# Changing a nanobody against a bacterial FeS cluster biogenesis protein

The target, a bacterial FeS cluster biogenesis domain-containing protein: MNLFEITDEAKNQIEKLLKKNPGKYAVSLAVNGGGCAGFKYEWGFADTKESIAGGDHIEDWQTGRFVVDEVSMMYIAGTKIDFVEETFGSQFEISNPNSKASCGCGESFGV

The starting nanobody, numbered sequentially along its chain: EVQLVESGGGVVQPGGSLRLSCVASRIEYWNGPVAWYRQTPGNQRDWLATILSNGAAYYADSVKGRFTVSRDNAKNTVYLQMNSLRPEDTALYYCRDKTSFYWGQGTLVTVSS

Predicted complex (target, then binder):
């Protein structure tokens, strides 16, 4: 069982990002302070395979790669990572399907 | 791209203290999460500590209580205060920007009598 879920929509977007950035090895997700809930997600890239440490978590599905560091895994474990397209824009969305959204602070998630 | 330089390493006796610095350049305001790692020859880099933009800090069990990570965002600098140093703390110490996964070049810490 995976520690978190990545939807097909999110995988497709990660693949697009890597295709548009052929010098990048993986899409990365890191947790930082901020946002109205006190934490926010920051998306980026790992440039090379060698930049990845042994404790990093990597998802590799051949056409895409996604990496999360040890501390950030504490925050995304049990969550669902999705990519949502709406009239006013599109973005990655991270949710916990086993809990209620605690406040509108989840709306501060972004890419 | 961000560029990181570590400093403050040196030779210290067991029980001593050192303060490492990690300075970022090529970035106007360095506010991303930052972590410290160390490496001994023949081994992978070991995670030691992470600090978030709001000052929240996390530590590996091996250094908890002895090492403290802190940051000065106005100076684009993150620090690692290392107290009660032991010979097994001898290593190259690296900082890492957690968003870009870029590493510094490392600063050597030697703990010996």
């Amino acid at each position: 069982m995976n520690l978190f879920e990545i939807t097909d929509e999110a995988k497709n977007q990660i693949e697009k990002l890597l295709k548009k950035n052929p010098g990048k090895y993986a899409v990365s997700l890191a947790v930082n302070g901020g946002g109205c809930a006190g934490f926010k997600y920051e998306w980026g890239f790992a440039d090379t395979k060698e930049s990845i440490a042994g404790g990093d978590h990597i998802e590799d599905w051949q056409t895409g790669r996604f990496v999360v560091d040890e501390v950030s895994m504490m925050y995304i474990a049990g969550t669902k990572i999705d990519f949502v397209e709406e009239t006013f824009g599109s973005q990655f969305e991270i949710s916990n399907p086993n809990s209620k959204a605690s406040c509108g602070c989840g709306e501060s998630f972004g890419v | 791209e961000v560029q990181l330089v570590e400093s403050g390493g040196g030779v210290v006796q067991p029980g001593g203290s050192l303060r490492l610095s990690c300075v970022a350049s090529r970035i106007e305001y360095w506010n991303g999460p930052v972590a410290w790692y160390r490496q001994t020859p023949g081994n992978q880099r070991d995670w030691l500590a992470t600090i978030l933009s709001n000052g929240a800090a996390y530590y590996a069990d091996s250094v908890k209580g002895r090492f403290t990570v802190s940051r000065d965002n106005a100076k684009n600098t993150v620090y690692l205060q290392m107290n009660s140093l032991r010979p097994e703390d001898t290593a190259l110490y690296y900082c890492r920007d957690k968003t870009s996964f870029y590493w510094g070049q490392g600063t050597l810490v030697t703990v010996s009598s």

All structures and binding outcomes here came from computational prediction rather than measurement.

## Round 1: Y58N

The binder's Y58, in CDR2, rested on target residues V71, M74 and Y75 and hydrogen-bonded to Y75. With asparagine there, the design was inferior by the score. N58 only grazed V71 and Y75, and the binder's T99 lost its hydrogen bond to target E42. A small polar group probably could not cover this greasy helical patch.

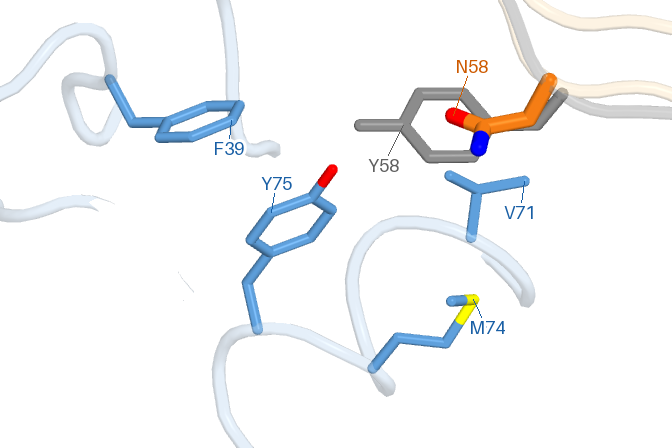
Y58N near target V71, M74 and Y75, with the old side chain gray, the new one orange and target residues blue. In every panel, a dashed line is a polar contact in that particular model; the text counts only contacts that most of the models share.

## Round 2: S100N

S100, in the binder's CDR3, only brushed target F45, A46 and D47. Asparagine was predicted to be damaging. No reliable pose emerged, which the serine's faint contacts did not explain.

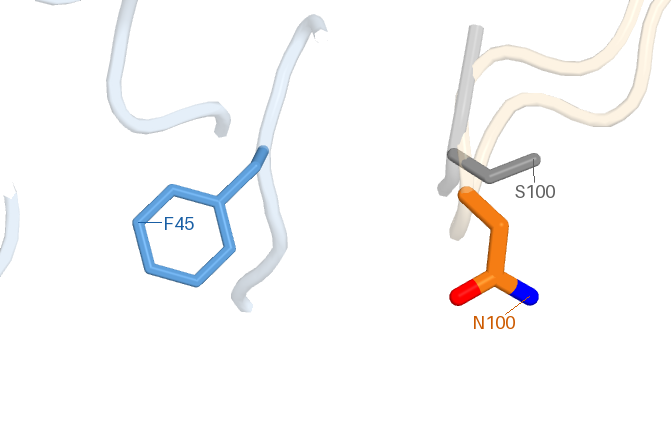
S100N laid onto the earlier pose, beside target F45.

## Round 3: S100W

The same lightly engaged serine became tryptophan. The score was essentially level, and the starting design stayed the current lead. The pose changed, however, with W100 lying against target Q13, K16 and K20, so this said little about how tryptophan would suit the original site.

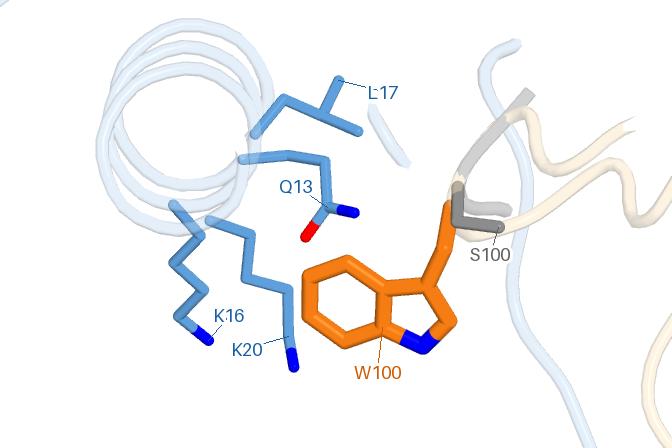
S100W near target Q13, K16, L17 and K20, with the old binder laid onto the new pose.

## Round 4: T99D

In CDR3, T99 hydrogen-bonded to target E42 and, through its backbone, to target S28. With aspartate, the modelled interface deteriorated sharply and no dependable pose remained. Placing a negative charge beside E42 was the likely problem.

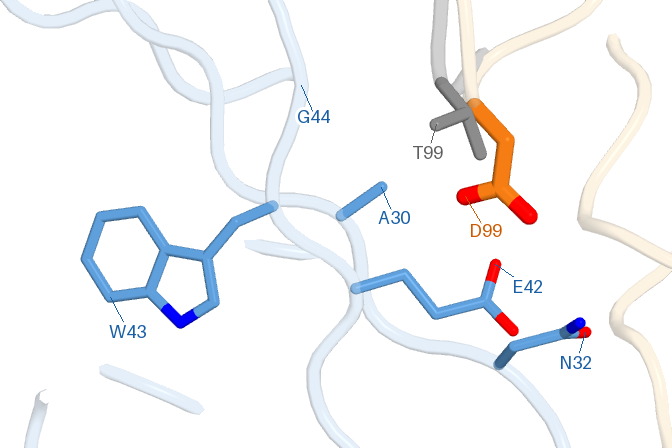
T99D laid onto the earlier pose, near target A30, N32 and E42.

## Round 5: A56K and S100R

The binder's A56, in CDR2, had no consistent target contact, while S100 skimmed target F45, A46 and D47. The pair of changes was superior by the score and became the current lead.

K56 lay against target F39, R100 just touched target F45, and the binder's F101 gained contact with target S51. Lysine's long carbon stem may have supplied useful packing, but neither change could be credited alone.

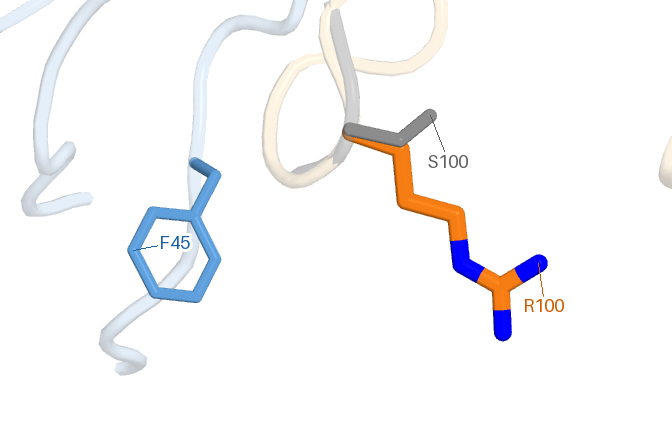
S100R, one of the two changes, beside target F45.

## Round 6: K56I

The binder's new K56, resting on target F39, was replaced by isoleucine. This was predicted to be tolerated, and lysine stayed. I56 also met F39, although framework residue W47 lost contact with target E70. The positive charge therefore seemed dispensable here.

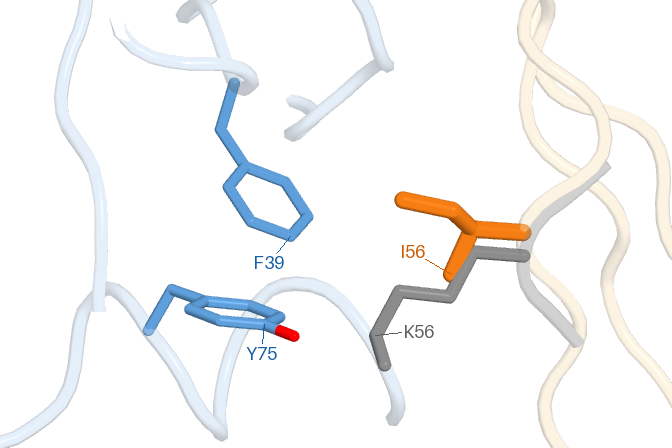
K56I with target F39 and Y75.

## Round 7: L52V

In the current lead, CDR2 residue L52 sat against target N32, G33 and F39. Valine was predicted to be severely damaging. It retained N32 and G33 but missed F39, suggesting that leucine's extra reach mattered.

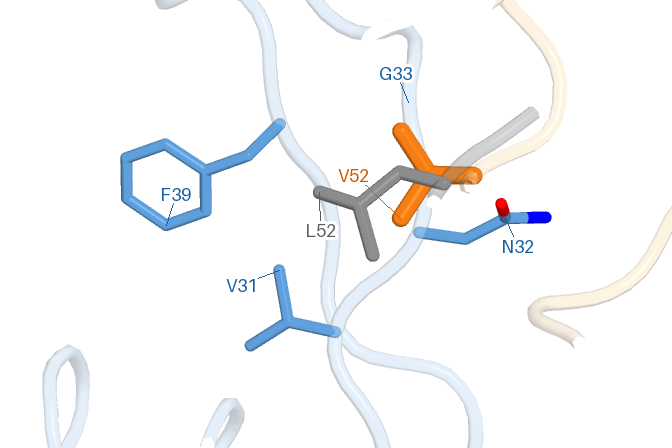
L52V among target V31, N32, G33 and F39.

## Round 8: T50N

The binder's T50, also in CDR2, leaned on target V71. The asparagine variant was far inferior by the score and had no trustworthy pose. Threonine's methyl group probably suited the neighbouring valine better than a polar amide did.

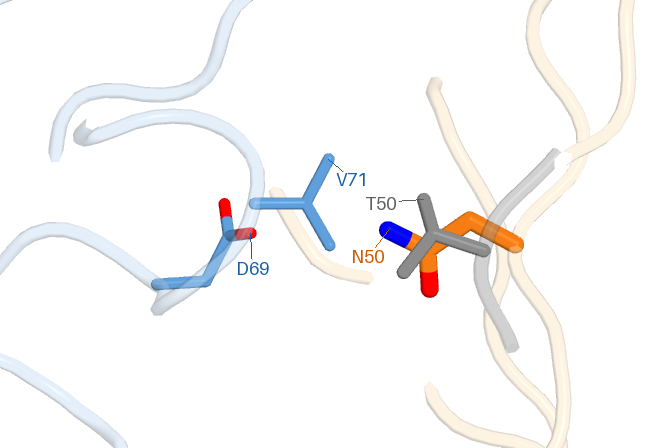
T50N near target D69 and V71.

## Round 9: F101Y

F101, in CDR3, nestled among target S28, A46, S51, I52 and V67. With tyrosine, the modelled interface improved, giving a new current lead. Y101 touched the same residues, so the contacts at this stage did not explain the gain, though its hydroxyl offered a way to bond with nearby polar groups.

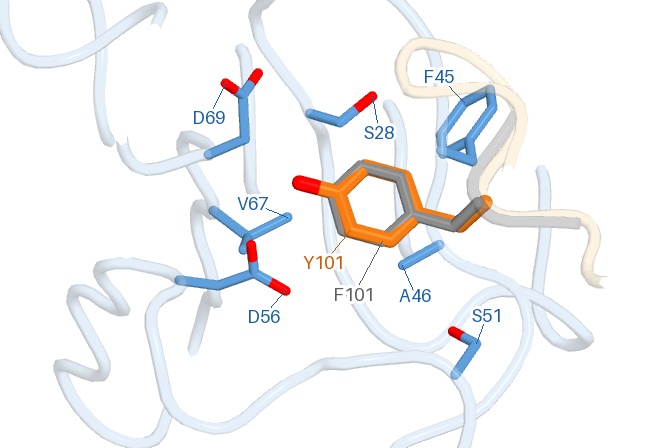
F101Y among target S28, A46, S51, V67 and D69.

## Round 10: Y101P

Proline next replaced Y101, whose ring spanned that same group of target residues. The change was predicted to be highly damaging. No convincing pose was found, plausibly because proline both removed the aromatic surface and constrained the CDR3 backbone.

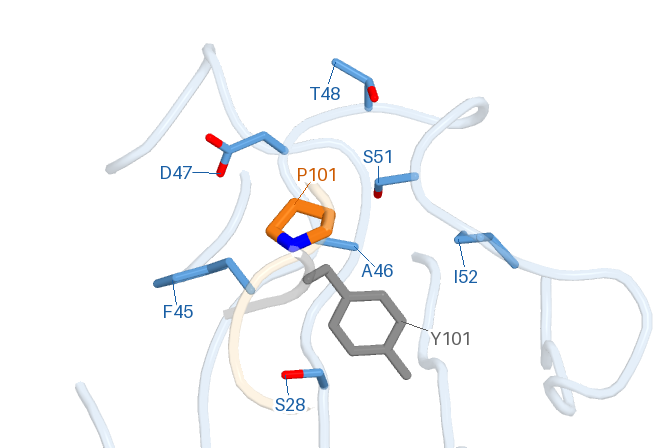
Y101P laid onto the earlier pose, near target S28, A46, S51 and I52.

## Round 11: N31T

N31, in CDR1, hydrogen-bonded through its backbone to target N32. Threonine left the score about where it was and was not adopted. T31 made the same bond, as expected for a contact that needs no particular side chain.

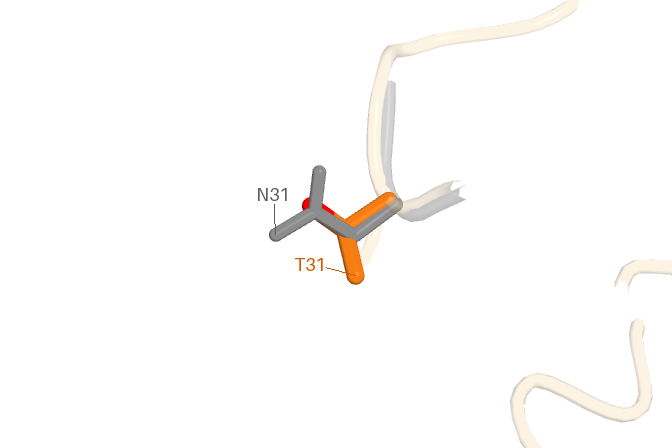
N31T, with no target residue close enough to be drawn.

## Round 12: Y101I

Isoleucine was tried in place of Y101, which touched target S28, A46, S51, I52 and V67. The modelled interface deteriorated. I101 kept S28, A46 and S51 but lost the hydrophobic I52 and V67. A greasy side chain was apparently not enough without the length and breadth of a ring.

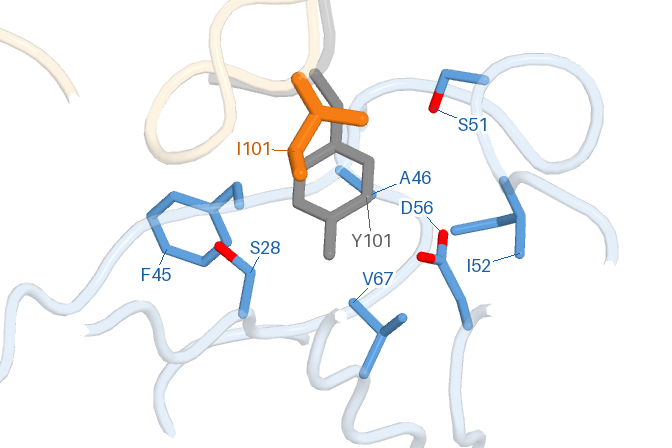
Y101I with target S28, A46, S51, I52 and V67.

## Round 13: Y58F and T99I

The binder's Y58 touched target V71 and Y75, hydrogen-bonding to the latter, while T99 bonded to target S28 and E42. Together the changes were predicted to be tolerated, and neither was kept.

F58 covered V71, M74 and Y75 without the hydrogen bond. I99 held the S28 bond, lay against E42 and added a backbone-to-backbone bond with target F45. A gain at one position could have masked a loss at the other.

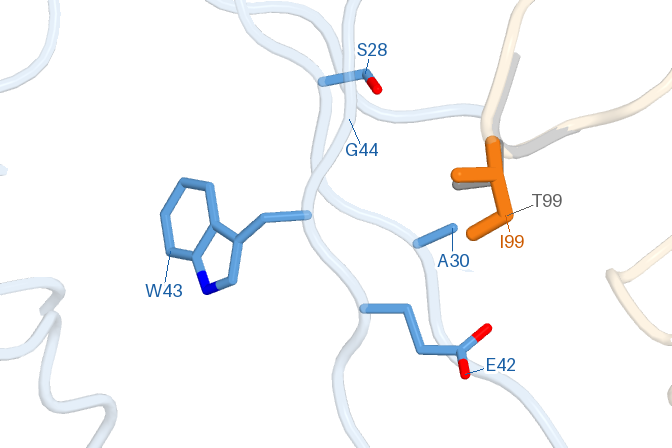
T99I, one of the two changes, near target S28, A30, E42 and G44.

## Round 14: T99Y

T99, with its bonds to target S28 and E42, became tyrosine. This variant was much inferior by the score. Y99 pressed against E42 and bonded to it, and the binder's Y102 gained a hydrogen bond to target D47, but the backbone bond to S28 disappeared. The bulky ring probably pushed the loop off the target's strands.

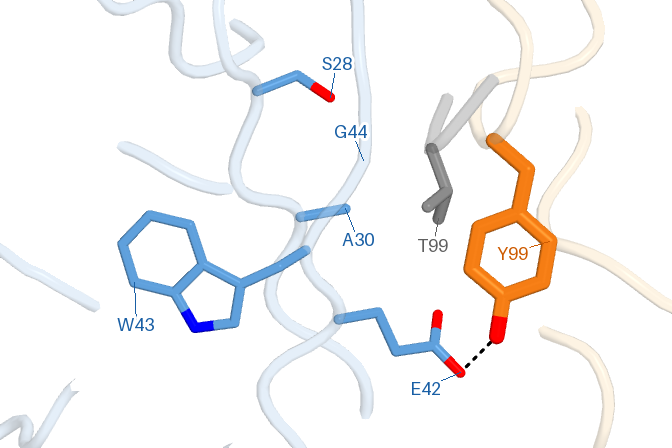
T99Y near target S28, A30, E42 and G44.

## Round 15: T99V

Valine, nearly threonine's twin in shape, was next to replace T99 beside target S28 and E42. It was predicted to be advantageous and joined the current lead.

V99 kept the S28 bond, traded the E42 hydrogen bond for packing, and formed the backbone bond with target F45 also seen with isoleucine. A compact, branched, nonpolar side chain seemed to let the loop settle against the strands.

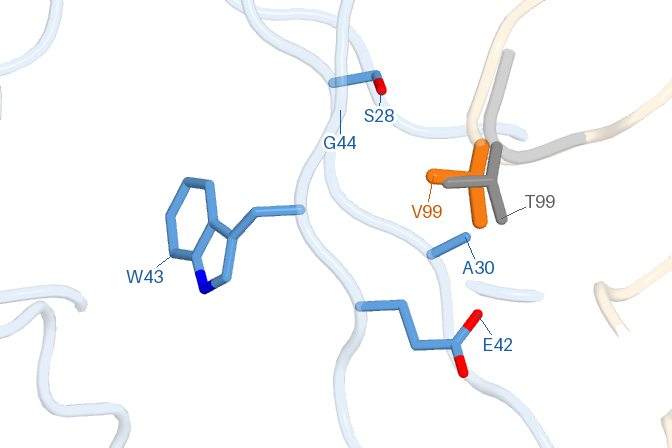
T99V beside target S28, A30, E42 and G44.

## Round 16: K98N

K98, in CDR3, lay against target D69 and formed a salt bridge with it. With asparagine the modelled interface improved, and the change was carried forward.

N98 still touched D69, without the salt bridge, so the contacts gave no clear reason for the gain. Possibly the cost of stripping water from the lysine had outweighed the charge pairing.

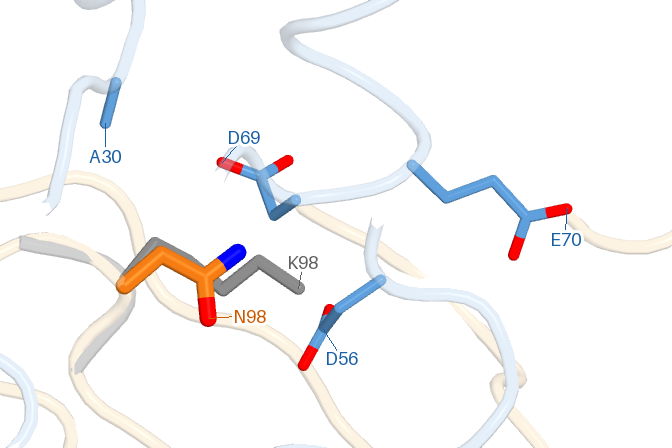
K98N near target A30, D56, D69 and E70.

## Round 17: N31M and S53T

The binder's N31 made a backbone bond to target N32. S53, in CDR2, bonded to N32 through both backbone and side chain, and also to the backbone of target G33. The pair was about equal by the score, leaving the current lead unchanged.

M31 had no lasting contact, while T53 kept its N32 bonds and added packing there but lost the G33 bond. The binder's R100 formed a salt bridge with target D47 yet approached the like-charged target K24. These gains and losses may have cancelled.

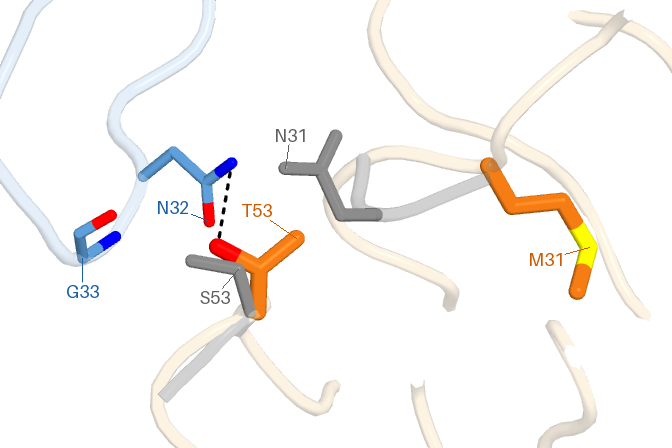
N31M and S53T with target N32 and G33.

## Round 18: P33F

The binder's P33, in CDR1, rested on target N32. With phenylalanine, the modelled interface deteriorated greatly. F33 reached target A30, N32 and D69, but V99 lost its backbone bond to target F45 and Y101 lost target I52. The larger ring seemingly won its contacts by displacing CDR3.

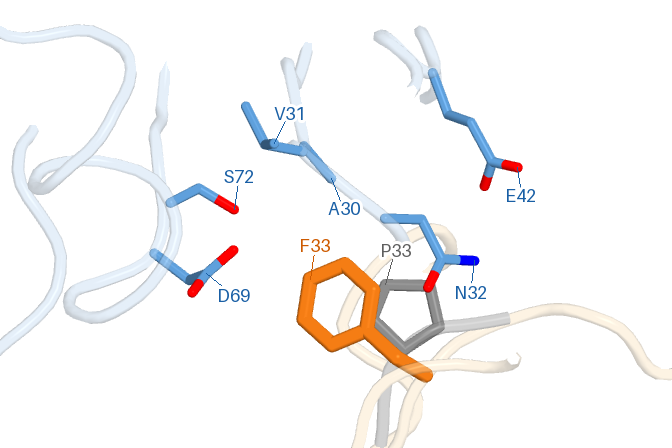
P33F among target A30, N32, E42 and D69.

## What this target wants

The best design came from round 16 and carried A56K, K98N, T99V, S100R and F101Y. It was far superior to the start by the score, with a confidently predicted interface.

Its sequence: EVQLVESGGGVVQPGGSLRLSCVASRIEYWNGPVAWYRQTPGNQRDWLATILSNGKAYYADSVKGRFTVSRDNAKNTVYLQMNSLRPEDTALYYCRDNVRYYWGQGTLVTVSS

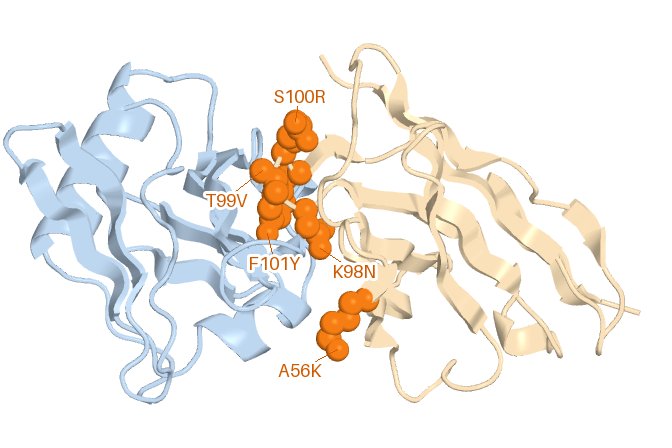
The final complex, with the target pale blue, the binder pale orange and the changed side chains as orange spheres.

In CDR3, the predictions favor an aromatic ring at 101, preferably tyrosine, spanning target S28, A46, S51, I52 and V67. In the final model it also hydrogen-bonded to the backbone of target D69. They favor valine at 99, with backbone bonds to target S28 and F45, and asparagine over lysine at 98. K56 and R100 helped as a pair, though neither was a steady contact in the final model.

Elsewhere on the binder, they favor keeping the ring at 58 and threonine at 50 against the target's V71 helix, with L52, S53 and the compact P33 around target N32. The binder's R96 paired with target D56, and framework residues Y37, W47 and W103 added packing, but none of these was varied.

The predictions argue against asparagine at 50, 58 or 100, shortening L52, an acid or large ring at 99, a bulky residue at 33, and losing the ring at 101. New contacts were a poor trade when CDR3 lost its backbone bonds to the target.